The target was COX assembly mitochondrial protein homolog isoform X2 from *Oscarella lobularis*, or possibly one domain of it, and the binder was an antibody Fv.

Target sequence: MSVVLPDGKLRRVEEDVLIPKIMREEAMKRCDKHVQAFIECCKGRTVTMAFKCRKENKDMKNCLVTNFQDPALFEECKKRYLNDREAFQEKHRNQNS

Starting Fv: VH: EVQLVQSGPEVKKPGASIKVSCRASGYTDDKSYITWVRQAPGQGLEWMGWIHAGNGNTNSAQKFQGRVTMTTDTSTSTAYMEVRSLRSDDTAVYYCARGEVSSNGGLSLKYWGQGTLVTVSS VL: DIVMTQSPLSLPVTLGQPASISCRSSRGLIFFFGVIFLNWFQQRPGQSPRRLIHNMSNRDSGVPDRFSGSGSRTDFTLKISRVEAEDVGVYYCMQDRPFAQTFGQGTKVEIK

Backbone model:
């Protein structure tokens, strides 16, 4: 157990699953007003919901996708993740020495 | 619809730089990404990078980082891409393409310029 | 970086017959909110590339319905149901999972 992963490089699961999960959470937070507007529009509507709430749905989706495509958000989430990983790797390196 | 018109072909010596322009005709907004793709003779398409017209954020392929600069001028709807320290293997057709910031793909390359041939020879 | 591998690299076809081009990504391209980071482009001889398909299966405006895209997680297919003479050219898949973009090697379609 002496393998030490290079600092700053991402494993496939980190790039594909872990960081995107953090980004999804952050995008939902940033878009909360749009999410709430869609939820409010949908209340008490069943027959006409798709027609009556198309704009709110589109606005919400556009906000979420725009944030997910934002390189600054990715770097923020990557930094958070790497800080946590560094703490884990520090423990692992001490075990191997 | 948006049309992208690029600057004309150029011949450069190794070590020089080239600045290719890409002007959008028709209405565009400041939420567009402009992507640069090159194609060496007889080869496939190679992504170089993109710039967001509204905020100036960029991303470039690692092989071009440090020698490619992308800029925009929103008042003229023109994007620029500069490659410094040209080498003979930079000979290619350089394309600009405009992506939409939309719910279905973000940086998609819907509109393409006509291409700019850059020949690097000694 | 995500590697996109196309097959075949050369595809001679008979007019009026179907054609199929495969593209494999080294990483999953399916994302939240129904976003799929896979696109198809056509480059006719001497022309700029033209987007045919975005989001794996959505045809662009003005693209004939003989073109269709499909796939799953990492395996994607472009189909032409009946090849016409104007379909000659090189076809590229492209991934645009944030924030890099990567093209496949291209598939040259030509009429036998």

The site was largely helical, spanning parts of R12–M28 and K61–E75, with D70 in a loop. Binder residues are prefixed VH or VL and numbered sequentially along each chain; unprefixed residues are the target's. All structures and binding outcomes were computed, not measured. Each trial was compared with the parent sequence, the best design up to that point.

## Trial 1

VH W50V (CDR-H2) was combined with VL R27K and VL F33W (CDR-L1). The starting Fv had no reliable pose, so the original contacts were unknown. The variant was predicted to be an inferior binder and was discarded. It also lacked a reliable pose, leaving the result unexplained.

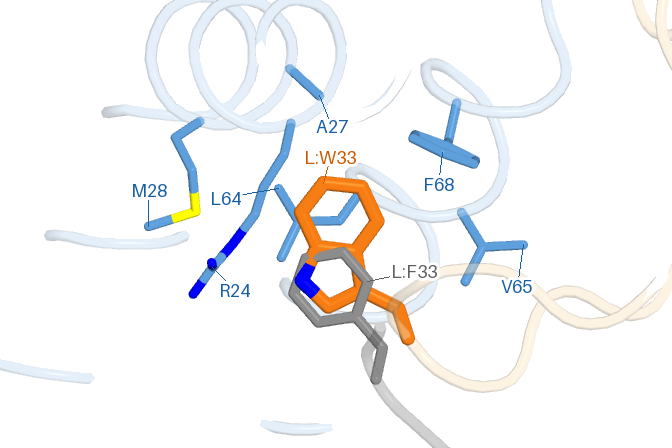
VL F33W beside R24, L64 and F68, with the old side chain gray, the new one orange and target residues blue. Here and below, any dashes link polar atoms that lie close in one sampled model; the text follows the consensus of the predictions, so the two can differ.

## Trial 2

VL D96S removed a negative charge from CDR-L3, whose contacts were still undefined. The model suggested enhanced recognition of the target, and the mutation was kept. A pose emerged, but VL S96 made no steady target contact, so any benefit was probably indirect, through charge or loop shape.

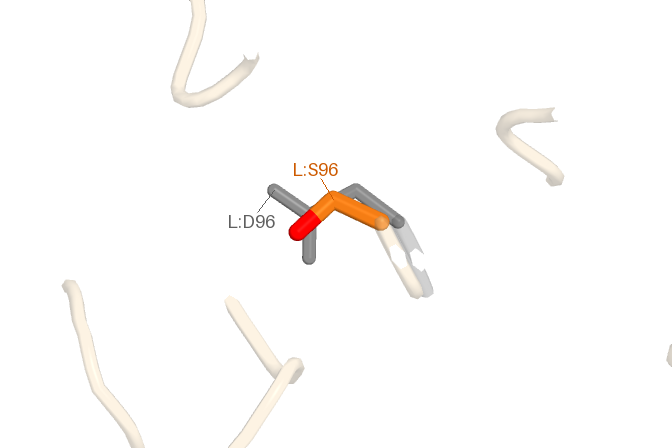
VL D96S, with the old binder laid onto the new pose and no target residue close enough to draw.

## Trial 3

VH S103V and VH N104W (CDR-H3) accompanied VL P98T (CDR-L3). VH S103 had grazed T66, VH N104 had packed against it, and VL P98 had rested on F74. The mutations probably weakened binding and were dropped. The pose became unreliable again, perhaps because added bulk or the missing proline disturbed the loops.

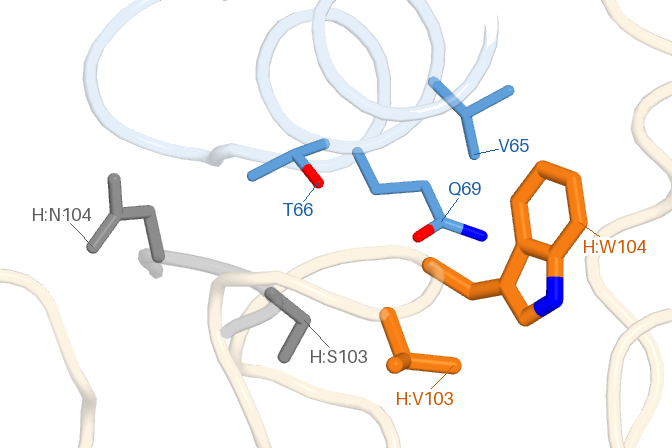
VH N104W and VH S103V near V65, T66 and Q69, with the variant laid onto the earlier pose.

## Trial 4

VH G105S and VH G106Y (CDR-H3) were joined by VL F33L. VH G105 had brushed Q69, D70 and P71, VH G106 had lacked steady contacts, and VL F33 had packed on R24, L64 and F68. According to the model, binding increased, and all three were retained. VH S105 and VH N104 gained backbone hydrogen bonds to Q69, VH Y106 covered T66, Q69 and D70, and VL L33 kept L64 and F68. The closer CDR-H3 fit plausibly contributed.

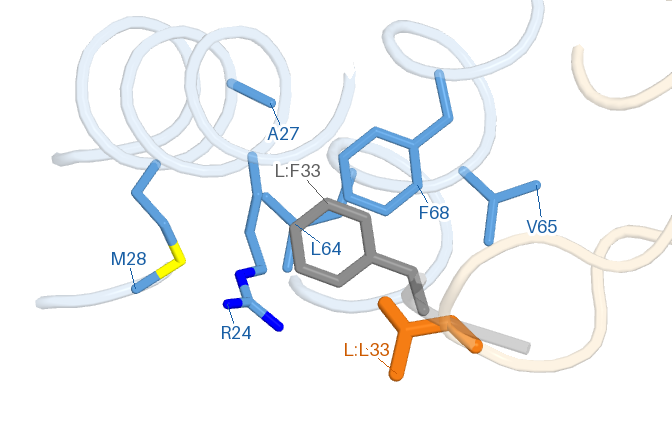
VL F33L beside R24, L64 and F68.

## Trial 5

VH N57M (CDR-H2) was paired with VL V35I (CDR-L1). The asparagine had made no steady contact, while the valine had touched V65 and Q69. Modelled binding rose, and this became the parent sequence. VH M57 reached A72 and E75, and VL I35 added F68. The extra nonpolar packing may have outweighed contacts lost elsewhere in CDR-L1.

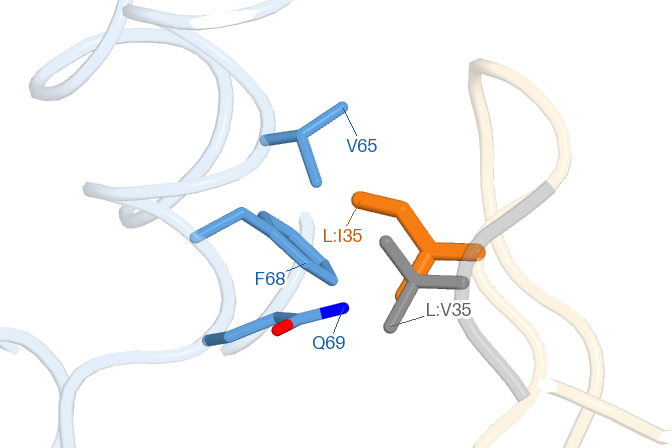
VL V35I beside V65, F68 and Q69.

## Trial 6

This trial combined VH Y33M (CDR-H1), VH Y106R and VL F37L (CDR-L1). VH Y33 had packed on P71 and hydrogen-bonded to D70 and the A72 backbone. VH Y106 had covered T66, D70 and P71, and VL F37 had touched F68 and Q69. The variant was probably a weaker binder than the parent sequence, which was kept. The pose shifted: VH M33 retained only P71, VH R106 grazed T66 and Q69, and VL L37 lost steady contact. Removing three rings likely cost both packing and hydrogen bonding.

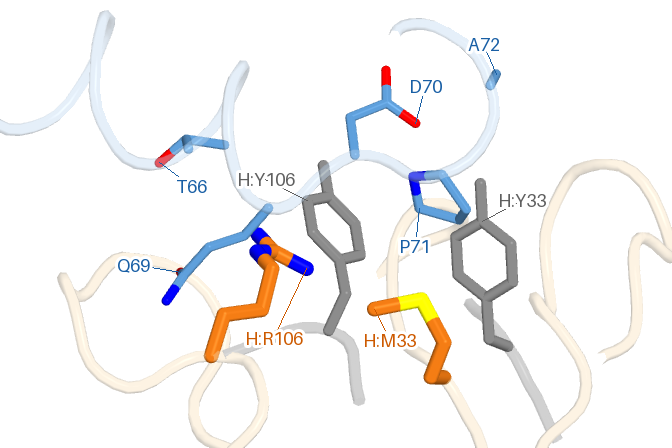
VH Y33M and VH Y106R near T66, D70, P71 and A72.

## Trial 7

VL R27E, VL L33V and VL I35F all altered CDR-L1. VL R27 had formed salt bridges with E15 and D16, also packing on R12 and hydrogen-bonding to its backbone. VL L33 had touched L64, and VL I35 had contacted V65, F68 and Q69. The predicted binder was far inferior and was rejected. VL E27 and VL V33 made no steady contacts, and VL F35 kept only V65. Charge reversal beside two acidic residues was a likely, though not isolated, cause.

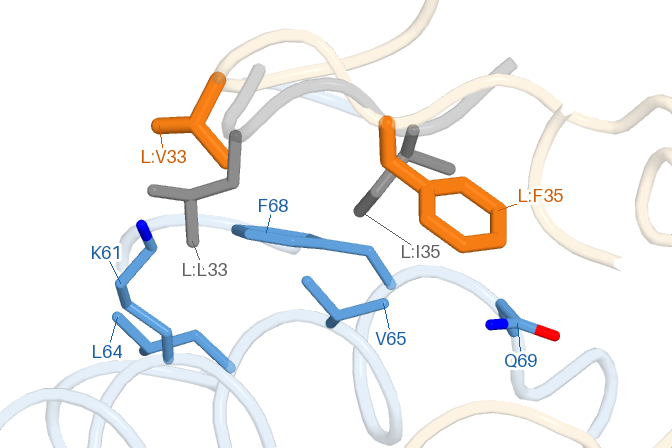
VL I35F and VL L33V near L64, V65, F68 and Q69.

## Trial 8

VH M57A and VL I35V shortened residues that had packed on A72 and E75, and on V65, F68 and Q69, respectively. The model suggested hindered recognition, so the parent sequence stood. VH A57 lost steady contact and VL V35 lost F68. Together with trial 5, this implied that reach mattered at one or both positions.

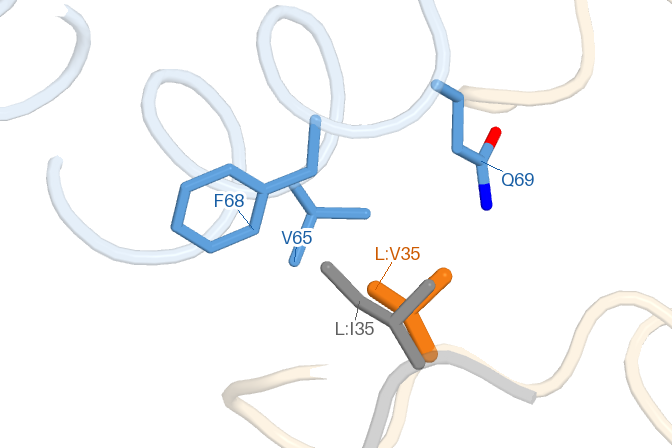
VL I35V beside V65, F68 and Q69.

## Trial 9

VH N104G came with VL I30Q (CDR-L1) and VL F99S (CDR-L3). VH N104 had formed a backbone hydrogen bond to Q69, VL I30 had lacked steady contacts, and VL F99 had packed on F74. The mutations probably tightened binding and were carried forward. Contacts at these positions were unchanged, offering no direct explanation. Elsewhere, VL F31, VL F32 and VL L33 regained M23, P20 and F68, respectively, although other contacts disappeared.

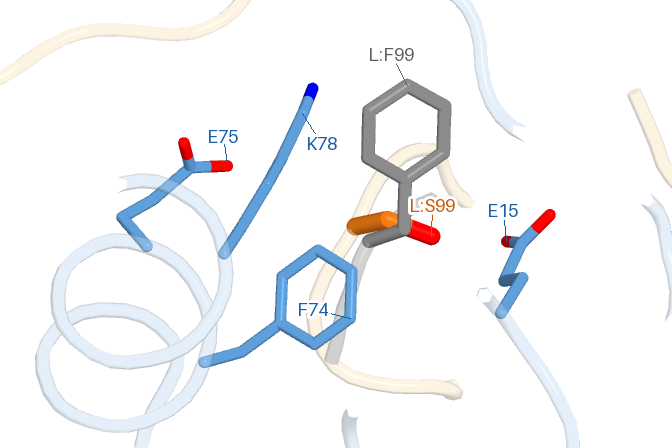
VL F99S near E15, F74, E75 and K78.

## Trial 10

VH W50L and VL F37V replaced aromatic residues that had packed on P71 and Q69, respectively. According to the model, binding decreased sharply, and neither was kept. Both smaller residues still touched their partners, but VH G104 lost its bond to Q69, and CDR-L1 lost contacts with P20 and M23. The rings may have supported the surrounding loops.

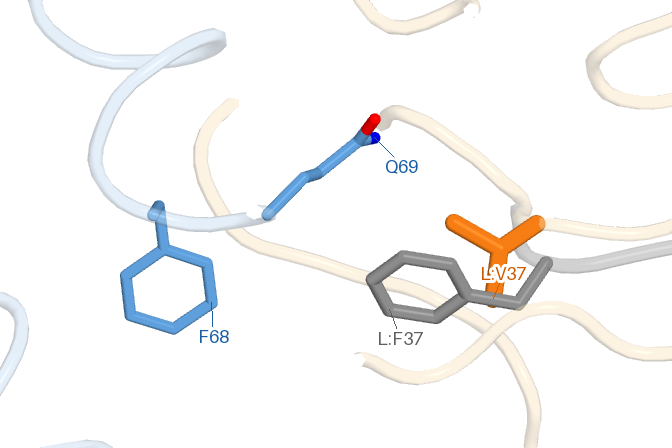
VL F37V beside F68 and Q69.

## Trial 11

VH G104Y, VL F32L and VL S99M were tested together. The glycine backbone had bonded to Q69, the phenylalanine had packed on P20, R24 and F68, and the serine had touched F74. Modelled binding dropped, and the set was discarded. VL L32 kept those partners and VL M99 added P71 and E75, but VH Y104 traded its hydrogen bond for packing on V65, and VH Y106 lost P71. As in trial 3, a large ring at VH position 104 may have displaced CDR-H3.

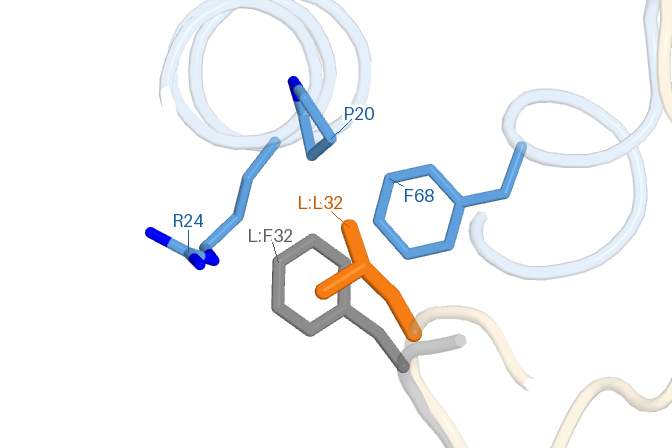
VL F32L beside P20, R24 and F68.

## Trial 12

VH H52L (CDR-H2) and VH V101P (CDR-H3) accompanied VL F31S. Only VL F31 had made steady contacts, with P20, M23 and F68. This variant was probably weaker than the parent sequence and was set aside. VH L52, VH P101 and VL S31 merely grazed A72, T66 and F68, respectively. A new salt bridge from VH K31 to D70 apparently could not offset the lost hydrophobic packing and the broken bridge from VL R97 to D16.

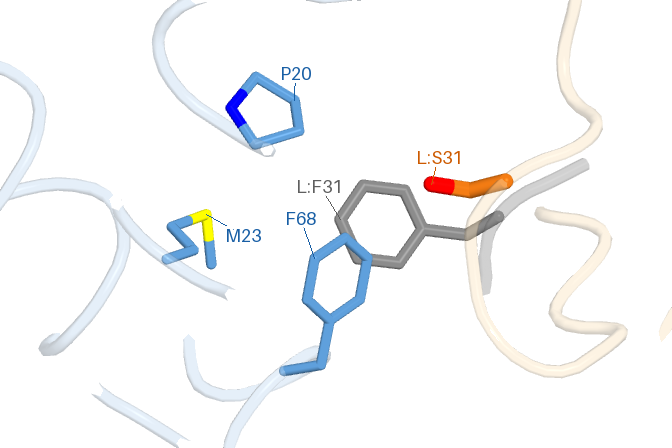
VL F31S near P20, M23 and F68.

## Trial 13

VH H52L and VL F31S returned, now with VH D30T at a CDR-H1 position lacking steady contacts. The predicted binder was again inferior, and the parent sequence remained. VH T30 gained no steady contact, and the other changes largely repeated trial 12. This implicated the shared mutations, more plausibly VL F31S, although the two were never separated.

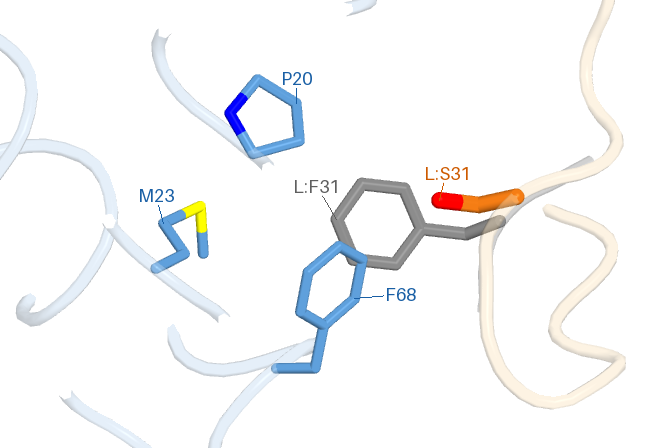
VL F31S in this variant, near P20, M23 and F68.

## Trial 14

VH Y33F removed the hydroxyl from the residue bonded to D70 and A72. Alongside it, VL L33Y and VL I35R replaced residues that had both packed on V65 and F68, and on L64 and Q69 respectively. The model suggested greatly hindered recognition, and all were rejected. VH F33 packed on P71 and A72 without hydrogen bonds, VL Y33 lost L64, and VL R35 only brushed Q69. The missing hydroxyl and a charge facing nonpolar residues were both plausible causes.

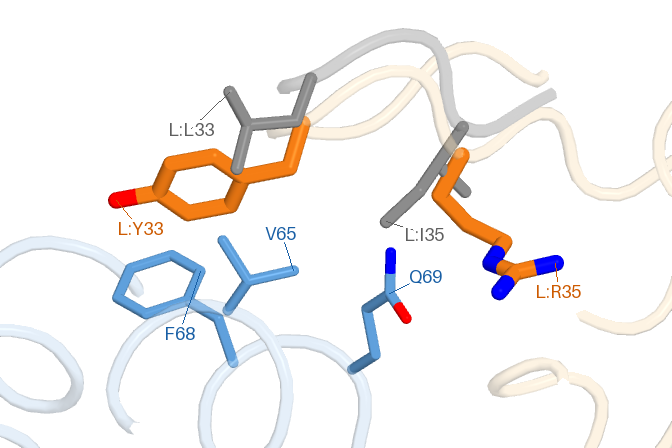
VL L33Y and VL I35R near V65, F68 and Q69, with the old binder laid onto the new pose.

## Trial 15

VH S103T, VL L33W and VL S99I were combined. VH S103 had formed a backbone hydrogen bond to Q69, VL L33 had packed on L64, V65 and F68, and VL S99 had touched F74. The mutations probably tightened binding and were adopted. VH T103 kept the bond, VL I99 added E15, and VL W33 spanned R24, A27, M28, L64 and F68. Bridging two helices with one broad ring plausibly helped. The same tryptophan had appeared in trial 1, so that unfavorable combination had been a poor guide to its value.

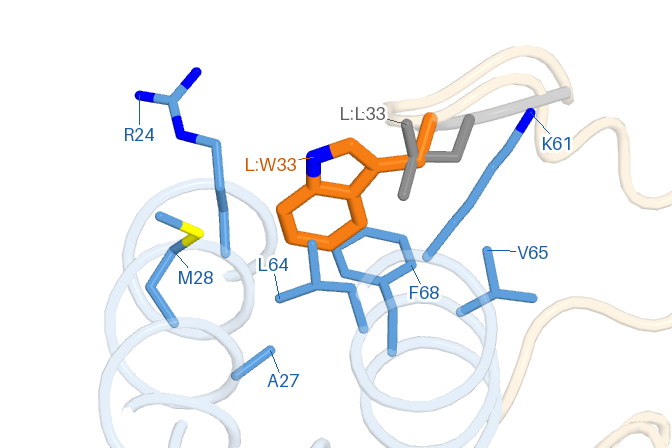
VL L33W among R24, A27, M28, L64 and F68.

## Final design and target preferences

Trial 15 gave the best design overall, with a confidently modelled interface and far better predicted binding than the start. It carried VH N57M, S103T, N104G, G105S and G106Y, and VL I30Q, F33W, V35I, D96S and F99I.

Final Fv: VH: EVQLVQSGPEVKKPGASIKVSCRASGYTDDKSYITWVRQAPGQGLEWMGWIHAGNGMTNSAQKFQGRVTMTTDTSTSTAYMEVRSLRSDDTAVYYCARGEVSTGSYLSLKYWGQGTLVTVSS VL: DIVMTQSPLSLPVTLGQPASISCRSSRGLQFFWGIIFLNWFQQRPGQSPRRLIHNMSNRDSGVPDRFSGSGSRTDFTLKISRVEAEDVGVYYCMQSRPIAQTFGQGTKVEIK

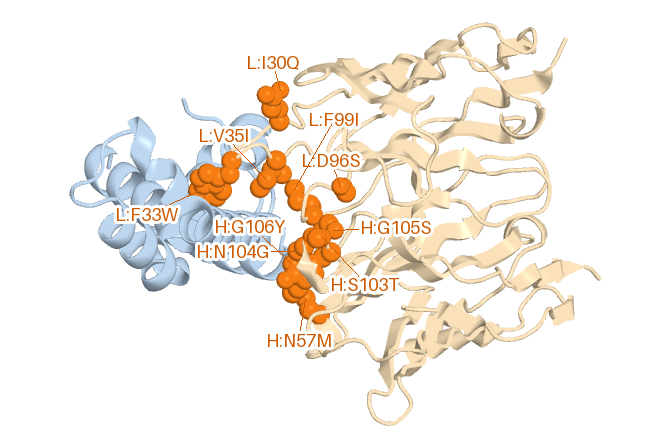
The final complex, with the target pale blue, the binder pale orange and side chains differing from the start as orange spheres.

Although most mutations were tested in groups, the predictions favored a hydrophobic CDR-L1 around F68, with aromatic residues at VL 31, 32, 33 and 37 and isoleucine at VL 35. Around P71, they favored VH W50, VH Y106 and VH L107, with VH M57 reaching A72 and E75, and VL P98 and VL I99 covering F74. Polar anchoring came from VH Y33 at D70 and A72, the backbone of VH 103 and 104 at Q69, and VL R27 and VL R97 at the acidic E15 and D16.

The predictions argued against shrinking the interface aromatics at VH 50 and VL 31 and 37, removing the VH Y33 hydroxyl, or placing a large ring at VH 104. They likewise disfavored acidic residues at VL 27 or 96, and arginine or phenylalanine at VL 35.